Engineer: The target is the bacterial large ribosomal subunit protein uL10: MKKAKKYEVVEQIKELVSNSTAIYLVDYKGVNVEDINKLRSTFKKEGVTYKVFKNTLFKKALEDLGGYEQLYDQFVGMTGVAFAGENFVAPAKIIKKYFDETGKFQFKGCYLESNFYPADQLNTLASMPSKEELIAGIIGSINSPASGIVGAINAVMRDIVSLVDEISKKKAA

The starting nanobody, numbered sequentially, is: DVQLQESGGGLVQAGGSLRLSCAASGSVSSFLSMGWWRQAPGKEREFVARITSKGFIFLADSVKGRFTISIDSAENTLALQMNRLKPEDTAVYYCFAESSGSYWGQGTQVTVSS

This is the structural model for those sequences.
Amino acid sequence: MKKAKKYEVVEQIKELVSNSTAIYLVDYKGVNVEDINKLRSTFKKEGVTYKVFKNTLFKKALEDLGGYEQLYDQFVGMTGVAFAGENFVAPAKIIKKYFDETGKFQFKGCYLESNFYPADQLNTLASMPSKEELIAGIIGSINSPASGIVGAINAVMRDIVSLVDEISKKKAA
Amino acid sequence: DVQLQESGGGLVQAGGSLRLSCAASGSVSSFLSMGWWRQAPGKEREFVARITSKGFIFLADSVKGRFTISIDSAENTLALQMNRLKPEDTAVYYCFAESSGSYWGQGTQVTVSS
Repeated sequence: MKKAKKYEVVEQIKELVSNSTAIYLVDYKGVNVEDINKLRSTFKKEGVTYKVFKNTLFKKALEDLGGYEQLYDQFVGMTGVAFAGENFVAPAKIIKKYFDETGKFQFKGCYLESNFYPADQLNTLASMPSKEELIAGIIGSINSPASGIVGAINAVMRDIVSLVDEISKKKAA
Repeated sequence: DVQLQESGGGLVQAGGSLRLSCAASGSVSSFLSMGWWRQAPGKEREFVARITSKGFIFLADSVKGRFTISIDSAENTLALQMNRLKPEDTAVYYCFAESSGSYWGQGTQVTVSS
């Protein structure tokens, strides 16, 4: 790849990462083209972009941005990345479902906003309530202005993410 | 062509506080992210903190709970509030911005005496 093209790919990755609520790394070894296309379509329905980049270029982009050090060792082999939109737990649910059914598309780790989740936390991530599930629960319990409901949903999501991070840190120690 | 200028470095005793500022020639809200890196003598430059265009804050483990990063869009500045400073925080601190390239300030010296 020409030097100018590598620079363009690195810049593309930086933009994708910076605009994403979460990035999920997966090992796509053994996933056939038909299944990858189905997975890509399923991701797209949830606002998730799935792409494969050269490992060295993706790592370079993360090194340039800073704060992703806990993923650096995962950029080996056949690695793909899911870039989450508004529903930052959707990639976890999609990855878990496919992995449970096939034994392929193994989760390697993610950054959910600024919090790292290693490979053994996929079930925890997939068990998090979606934004839609939280809205349904809050509407049934709270009769508040729409701006207040959005604020409460976002606060609960941040609290759940923080609690999961604290549990993960305690187990890793 | 983005120009970044740090200020606020200096000498402080351990346990003290310092506030670094970074003035940018372009709008701070237009970057993918802005942040701070530091380099101690004989060491590689290390990540300290950054804030993304989406408002997500990343902090190195070594500074969590002690350092706070913020953007003042009205003053077009990036700030790093450093509390409970330790001698190991002694370094040159560089302002950093990511956009259509990586941009670095000249650096400001922070020295924490015991």

Analyst: All structures and binding outcomes here are computed, and none has experimental support.

Engineer: Would swapping the starting design for an R50F, E98W, G101H variant improve binding?

Analyst: No, a large predicted setback, with no reliable pose. Originally, the binder's Arg50 in CDR2 hydrogen-bonds to target Tyr68 and the backbone of Leu65 and Gly66, while Glu98 in CDR3 forms a salt bridge with target Lys14. Neither new side chain can reproduce that chemistry, but this round cannot apportion blame among three replacements.

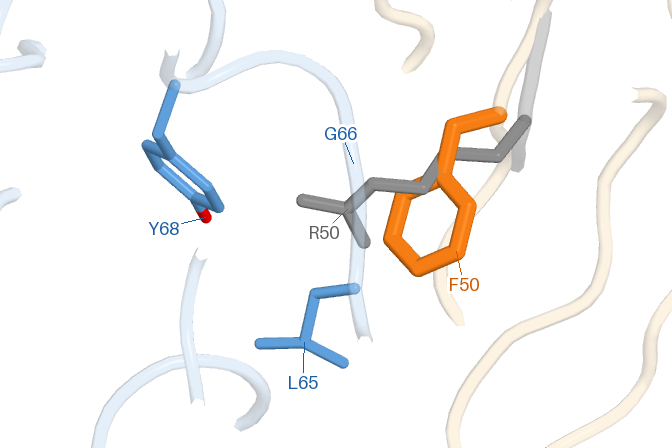
R50F overlaid on the earlier pose by Leu65, Gly66 and Tyr68, with the old side chain gray, the new orange and target residues blue. These views use one predicted model apiece and draw its polar contacts as dashes; the description keeps to bonds found in a majority of the models.

Engineer: Rank R50Y alone against the starting design.

Analyst: The starting design is predicted to bind far more strongly, and the variant cannot be placed confidently. Tyrosine's single hydroxyl probably cannot replace arginine's several hydrogen-bond donors.

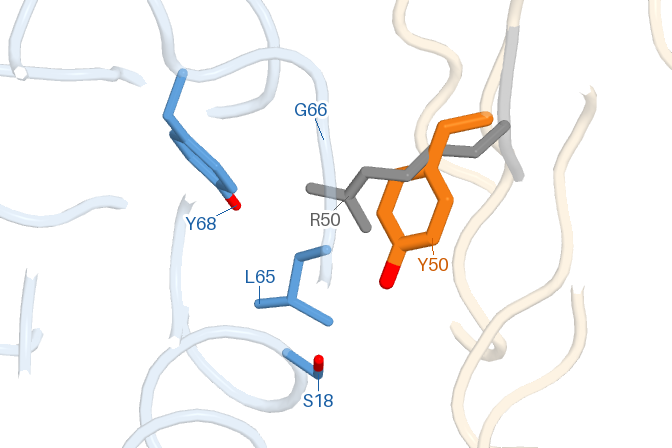
R50Y overlaid on the earlier pose by Leu65, Gly66 and Tyr68.

Engineer: Is binding preserved, improved or reduced following E98G?

Analyst: Greatly reduced in the prediction, again without a trustworthy pose. Glycine removes both the salt bridge and the packing against target Lys14 and Leu65, and may loosen CDR3.

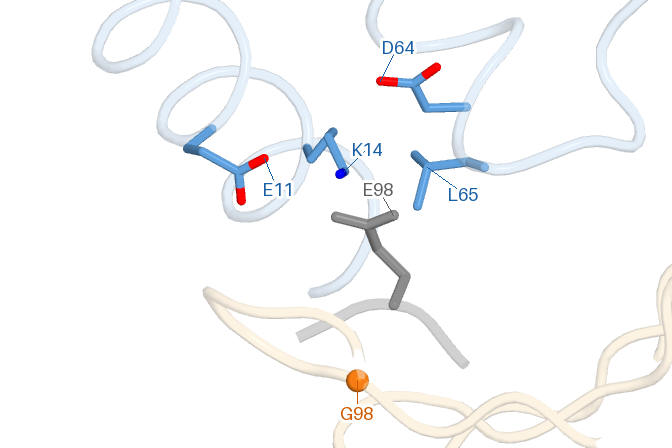
E98G near Glu11, Lys14 and Leu65.

Engineer: Imagine changing only S33V. How would affinity compare?

Analyst: Higher predicted affinity, so this becomes the working design. In CDR1, Ser33 grazes target Leu65; valine grazes Ser18 too, and the binder's Thr52 now packs against Ser18. A small hydrophobic group may fit this helical surface better, though its own contacts are light.

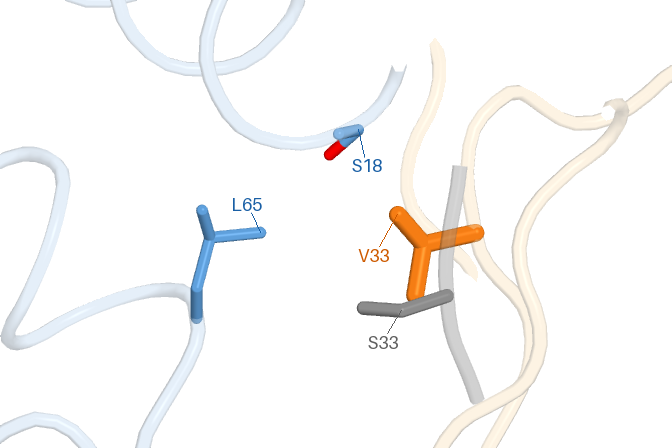
S33V beside Ser18 and Leu65.

Engineer: Where does F58Q stand relative to the working design?

Analyst: Far behind in predicted binding. Phe58 in CDR2 rests against target Tyr68, Glu113 and Ser114. Glutamine hydrogen-bonds to Tyr68 and the Gly67 backbone, yet those bonds apparently cannot compensate for losing the ring.

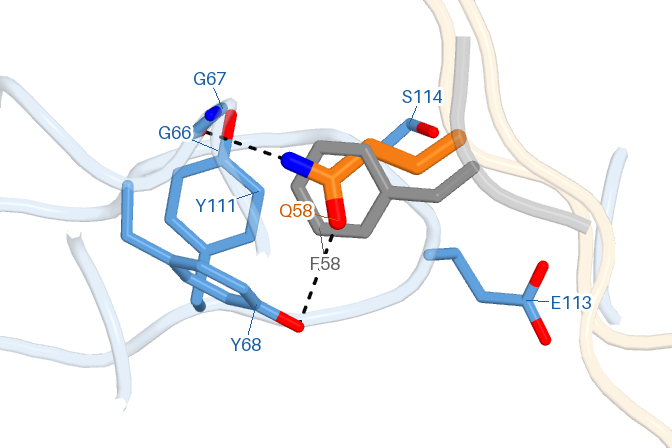
F58Q among Gly67, Tyr68, Glu113 and Ser114.

Engineer: Would swapping in E98V help?

Analyst: No, a predicted setback. Valine only brushes target Lys14 and Leu65. The binder's Ser102 picks up a hydrogen bond to Lys14, but the lost salt bridge seems to matter more, even though glutamate sits near the target's like-charged Glu11.

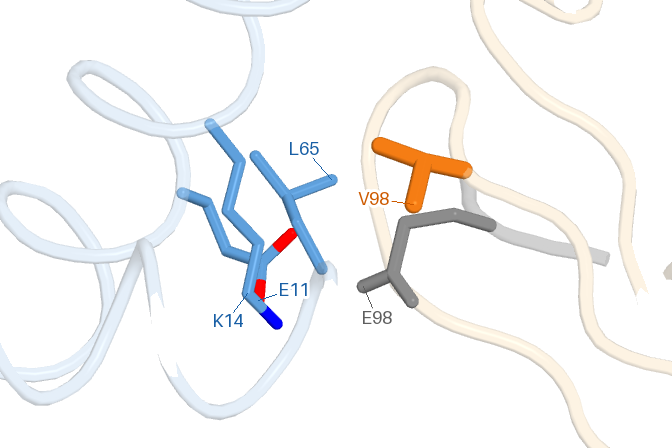
E98V near Glu11, Lys14 and Leu65.

Engineer: Rank F96Y, E98V and S99K together against the working design.

Analyst: The working design is predicted to bind more strongly. These CDR3 replacements all make only faint contact, the salt bridge is gone, and the binder's Ser100 loses its backbone hydrogen bond to target Tyr7. E98V hurts alone, so it may explain the decline.

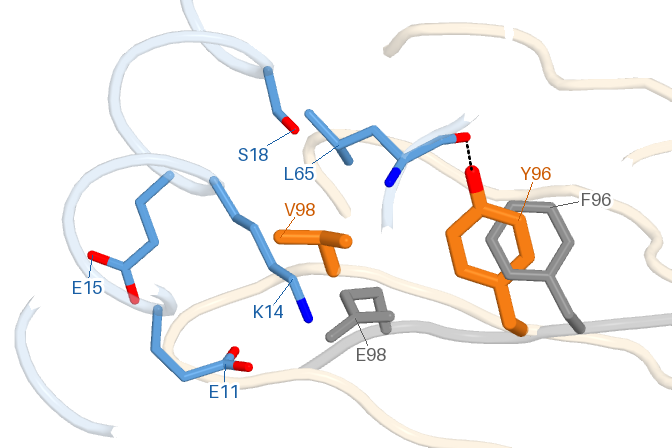
E98V and F96Y near Lys14, Ser18 and Leu65.

Engineer: What happens to binding with T52Y, F58V and S100N?

Analyst: It is predicted to fall sharply, leaving no dependable pose. Tyrosine might crowd target Ser18, where Thr52 packs, and valine lacks Phe58's broad face, but their effects cannot be separated from that of S100N.

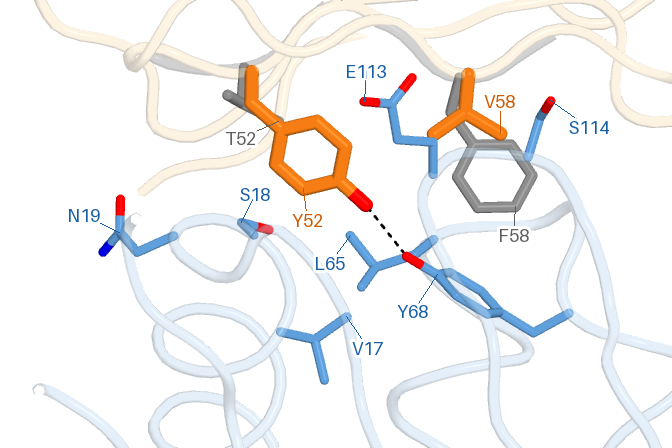
F58V and T52Y near Ser18, Tyr68 and Ser114.

Engineer: Imagine F56K, F96Y and S99K together. How would affinity compare?

Analyst: Higher predicted affinity, and all three enter the working design. Phe56 in CDR2 lies against target Asn19, Ser20 and Thr21; lysine keeps the first two contacts and hydrogen-bonds to Thr21, plausibly suiting this polar patch. Tyr96 just brushes target Asp64 and Lys99 has no stable contact, but no replacement can be credited individually.

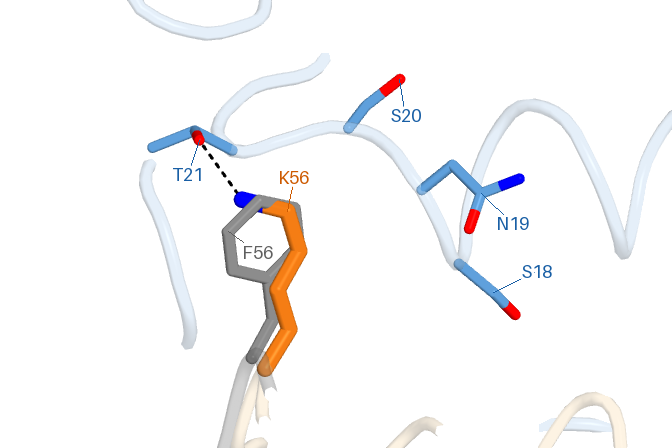
F56K beside Asn19, Ser20 and Thr21.

Engineer: Where does Y96W stand?

Analyst: Ahead in predicted binding, so it joins the working design. Where tyrosine skims target Asp64, tryptophan packs against Leu65. Its larger ring system probably reaches hydrophobic surface that the smaller aromatics hardly cover.

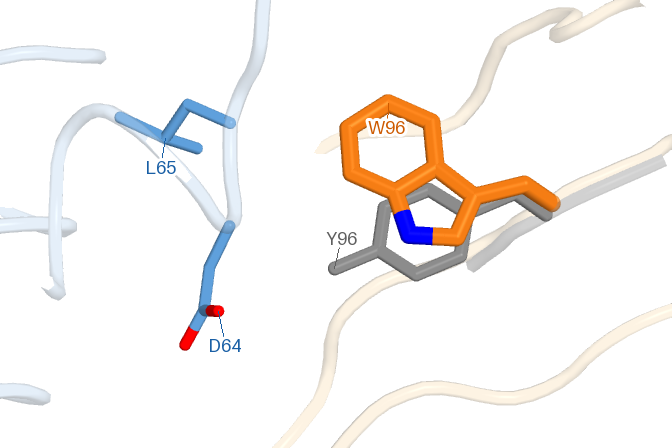
Y96W beside Asp64 and Leu65.

Engineer: Would I57L be an improvement?

Analyst: No, a lateral change in the prediction, so Ile57 stays. Neither side chain at this CDR2 position touches the target consistently. The binder's Leu59 loses a backbone hydrogen bond to target Ser114 without evident cost.

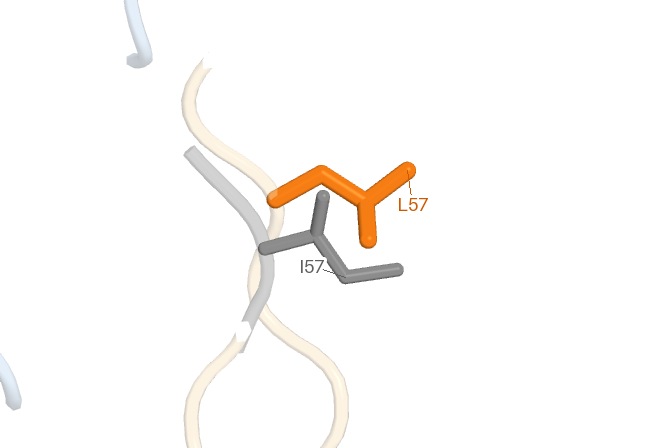
I57L, with no target residue close enough to draw.

Engineer: Rank V33A, F58D and L59V against the working design.

Analyst: The working design has the stronger predicted binding. Ala33 loses valine's light contacts, while Val59 keeps the backbone bond to target Ser114. Asp58 trades broad packing for a hydrogen bond to Ser114, and the binder's Arg50 lets go of target Tyr68. Losing the ring is a plausible contributor, though not isolated here.

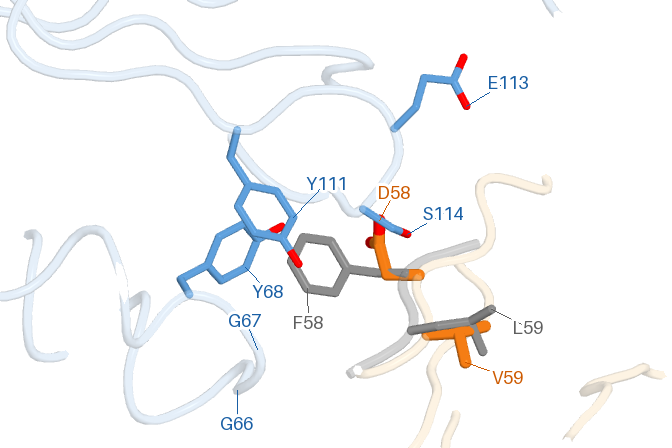
F58D and L59V near Tyr68, Tyr111 and Ser114.

Engineer: Does G101R preserve, improve or reduce binding?

Analyst: Predicted binding is preserved, and the working design keeps glycine. Arginine finds no steady partner, and the backbone hydrogen bonds from binder positions 100 and 101 to target Tyr7 disappear, suggesting they contribute little.

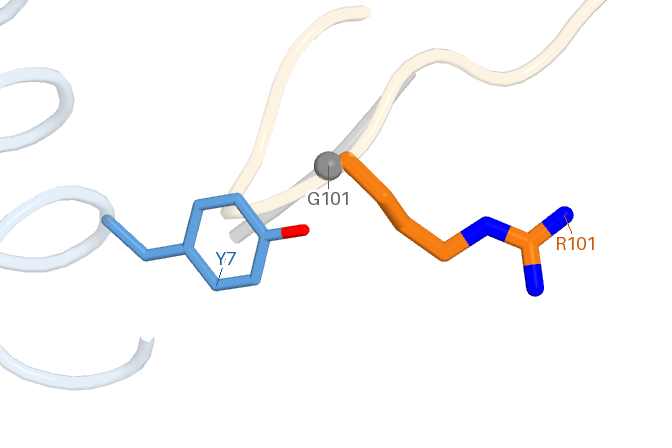
G101R near Tyr7.

Engineer: Imagine L32I, S100R and G101D together. How would affinity compare?

Analyst: Comparable predicted affinity, so none is kept. Ile32 in CDR1 retains leucine's packing on target Lys14 and Glu15 but loses Ser18. Arg100 packs on target Tyr7 and forms a salt bridge with Glu11, while Asp101 loses glycine's bond to Tyr7. Gains and losses may cancel.

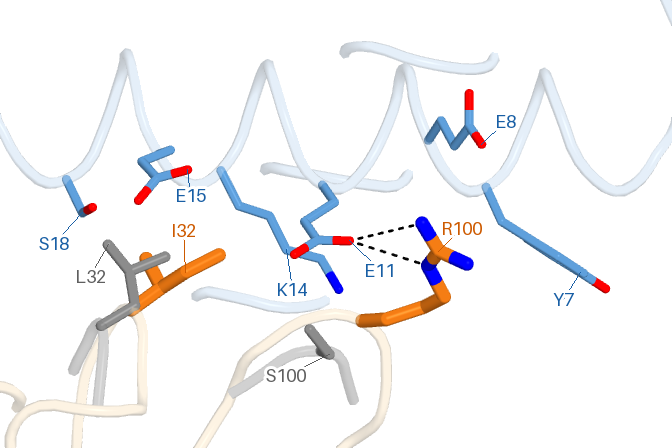
L32I and S100R near Tyr7, Glu11, Lys14 and Glu15.

Engineer: Where does F58L stand?

Analyst: Behind the working design in predicted binding. Phe58 now spans target Gly67, Tyr68, Tyr111, Glu113 and Ser114, whereas leucine reaches only Gly67 and Tyr68. Hydrophobicity alone appears insufficient.

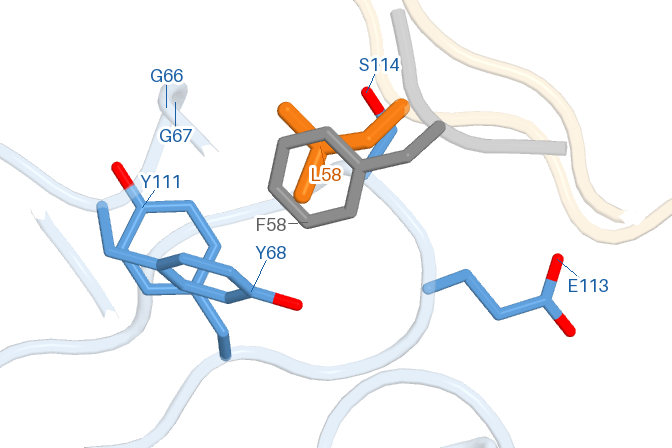
F58L among Gly67, Tyr68, Tyr111, Glu113 and Ser114.

Engineer: Would swapping in F58W improve things?

Analyst: No, a predicted setback. Tryptophan keeps target Glu113 and Ser114 but loses Gly67, Tyr68 and Tyr111, and the binder's Leu59 loses its bond to Ser114. The site seems to select for phenylalanine's size and shape.

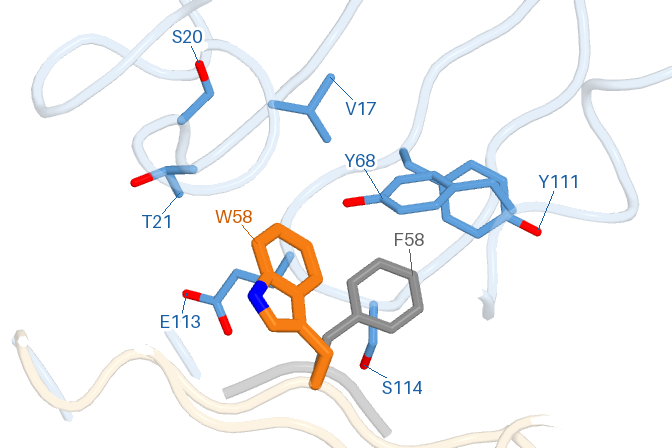
F58W near Tyr68, Tyr111, Glu113 and Ser114.

Engineer: Rank T52S against the working design.

Analyst: They look equivalent in predicted binding, so Thr52 stays. Without the methyl group, contact with target Ser18 thins, while the binder's Lys54 gains packing on target Asn19. Either small hydroxyl side chain seems acceptable.

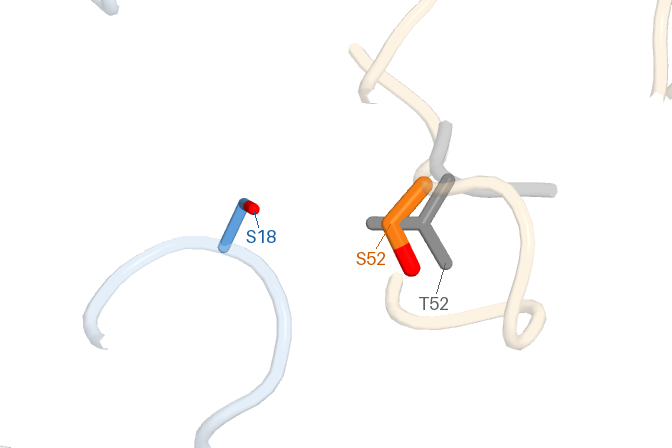
T52S beside Ser18.

Engineer: How does binding fare with L32P, R50N and S100D?

Analyst: It is greatly reduced in the prediction, with no credible pose. Proline may distort CDR1, asparagine lacks arginine's reach and charge, and aspartate could repel target Glu11. The result fits the earlier sensitivity at Arg50 without isolating it.

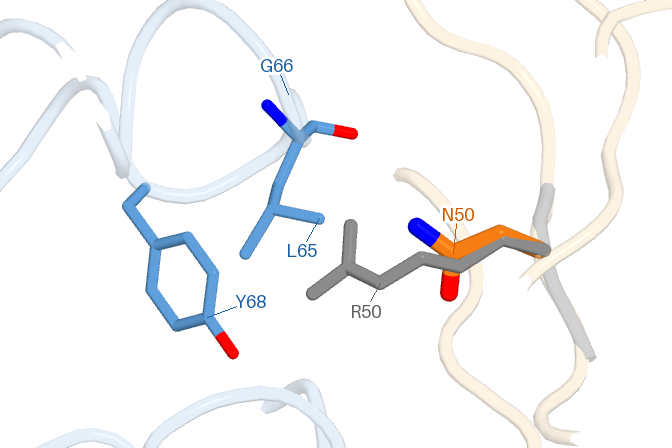
R50N overlaid on the earlier pose by Leu65, Gly66 and Tyr68.

Engineer: Which design is best overall?

Analyst: The one carrying S33V, F56K, F96W and S99K, with a confidently modelled interface and far better predicted binding than the start: DVQLQESGGGLVQAGGSLRLSCAASGSVSSFLVMGWWRQAPGKEREFVARITSKGKIFLADSVKGRFTISIDSAENTLALQMNRLKPEDTAVYYCWAEKSGSYWGQGTQVTVSS

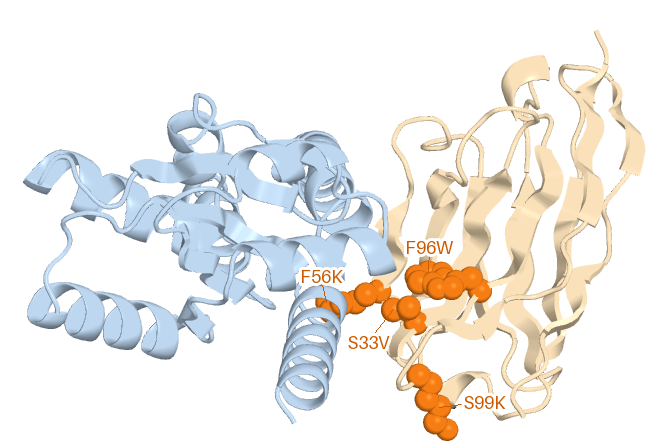
The final complex, with the target pale blue, the binder pale orange and changed side chains as orange spheres.

Engineer: What does this target want from a binder?

Analyst: The predictions favor three anchors: Arg50 donating hydrogen bonds around target Leu65, Gly66 and Tyr68; Phe58 spanning the surface from Tyr68 to Ser114; and Glu98 pairing with target Lys14. Around them, they favor a small hydrophobic Val33 and a large aromatic Trp96 near target Leu65. Lys56 appears to suit the polar patch at target Thr21, though it arrives with other replacements. The binder's Leu32, Trp37 and Phe47 supply further packing.

Binder positions 52, 57 and 101 tolerate the single replacements tried, without predicted gain. The predictions argue against aromatics at 50, removing the acid at 98, and polar, smaller or bulkier substitutes at 58, even when these add hydrogen bonds.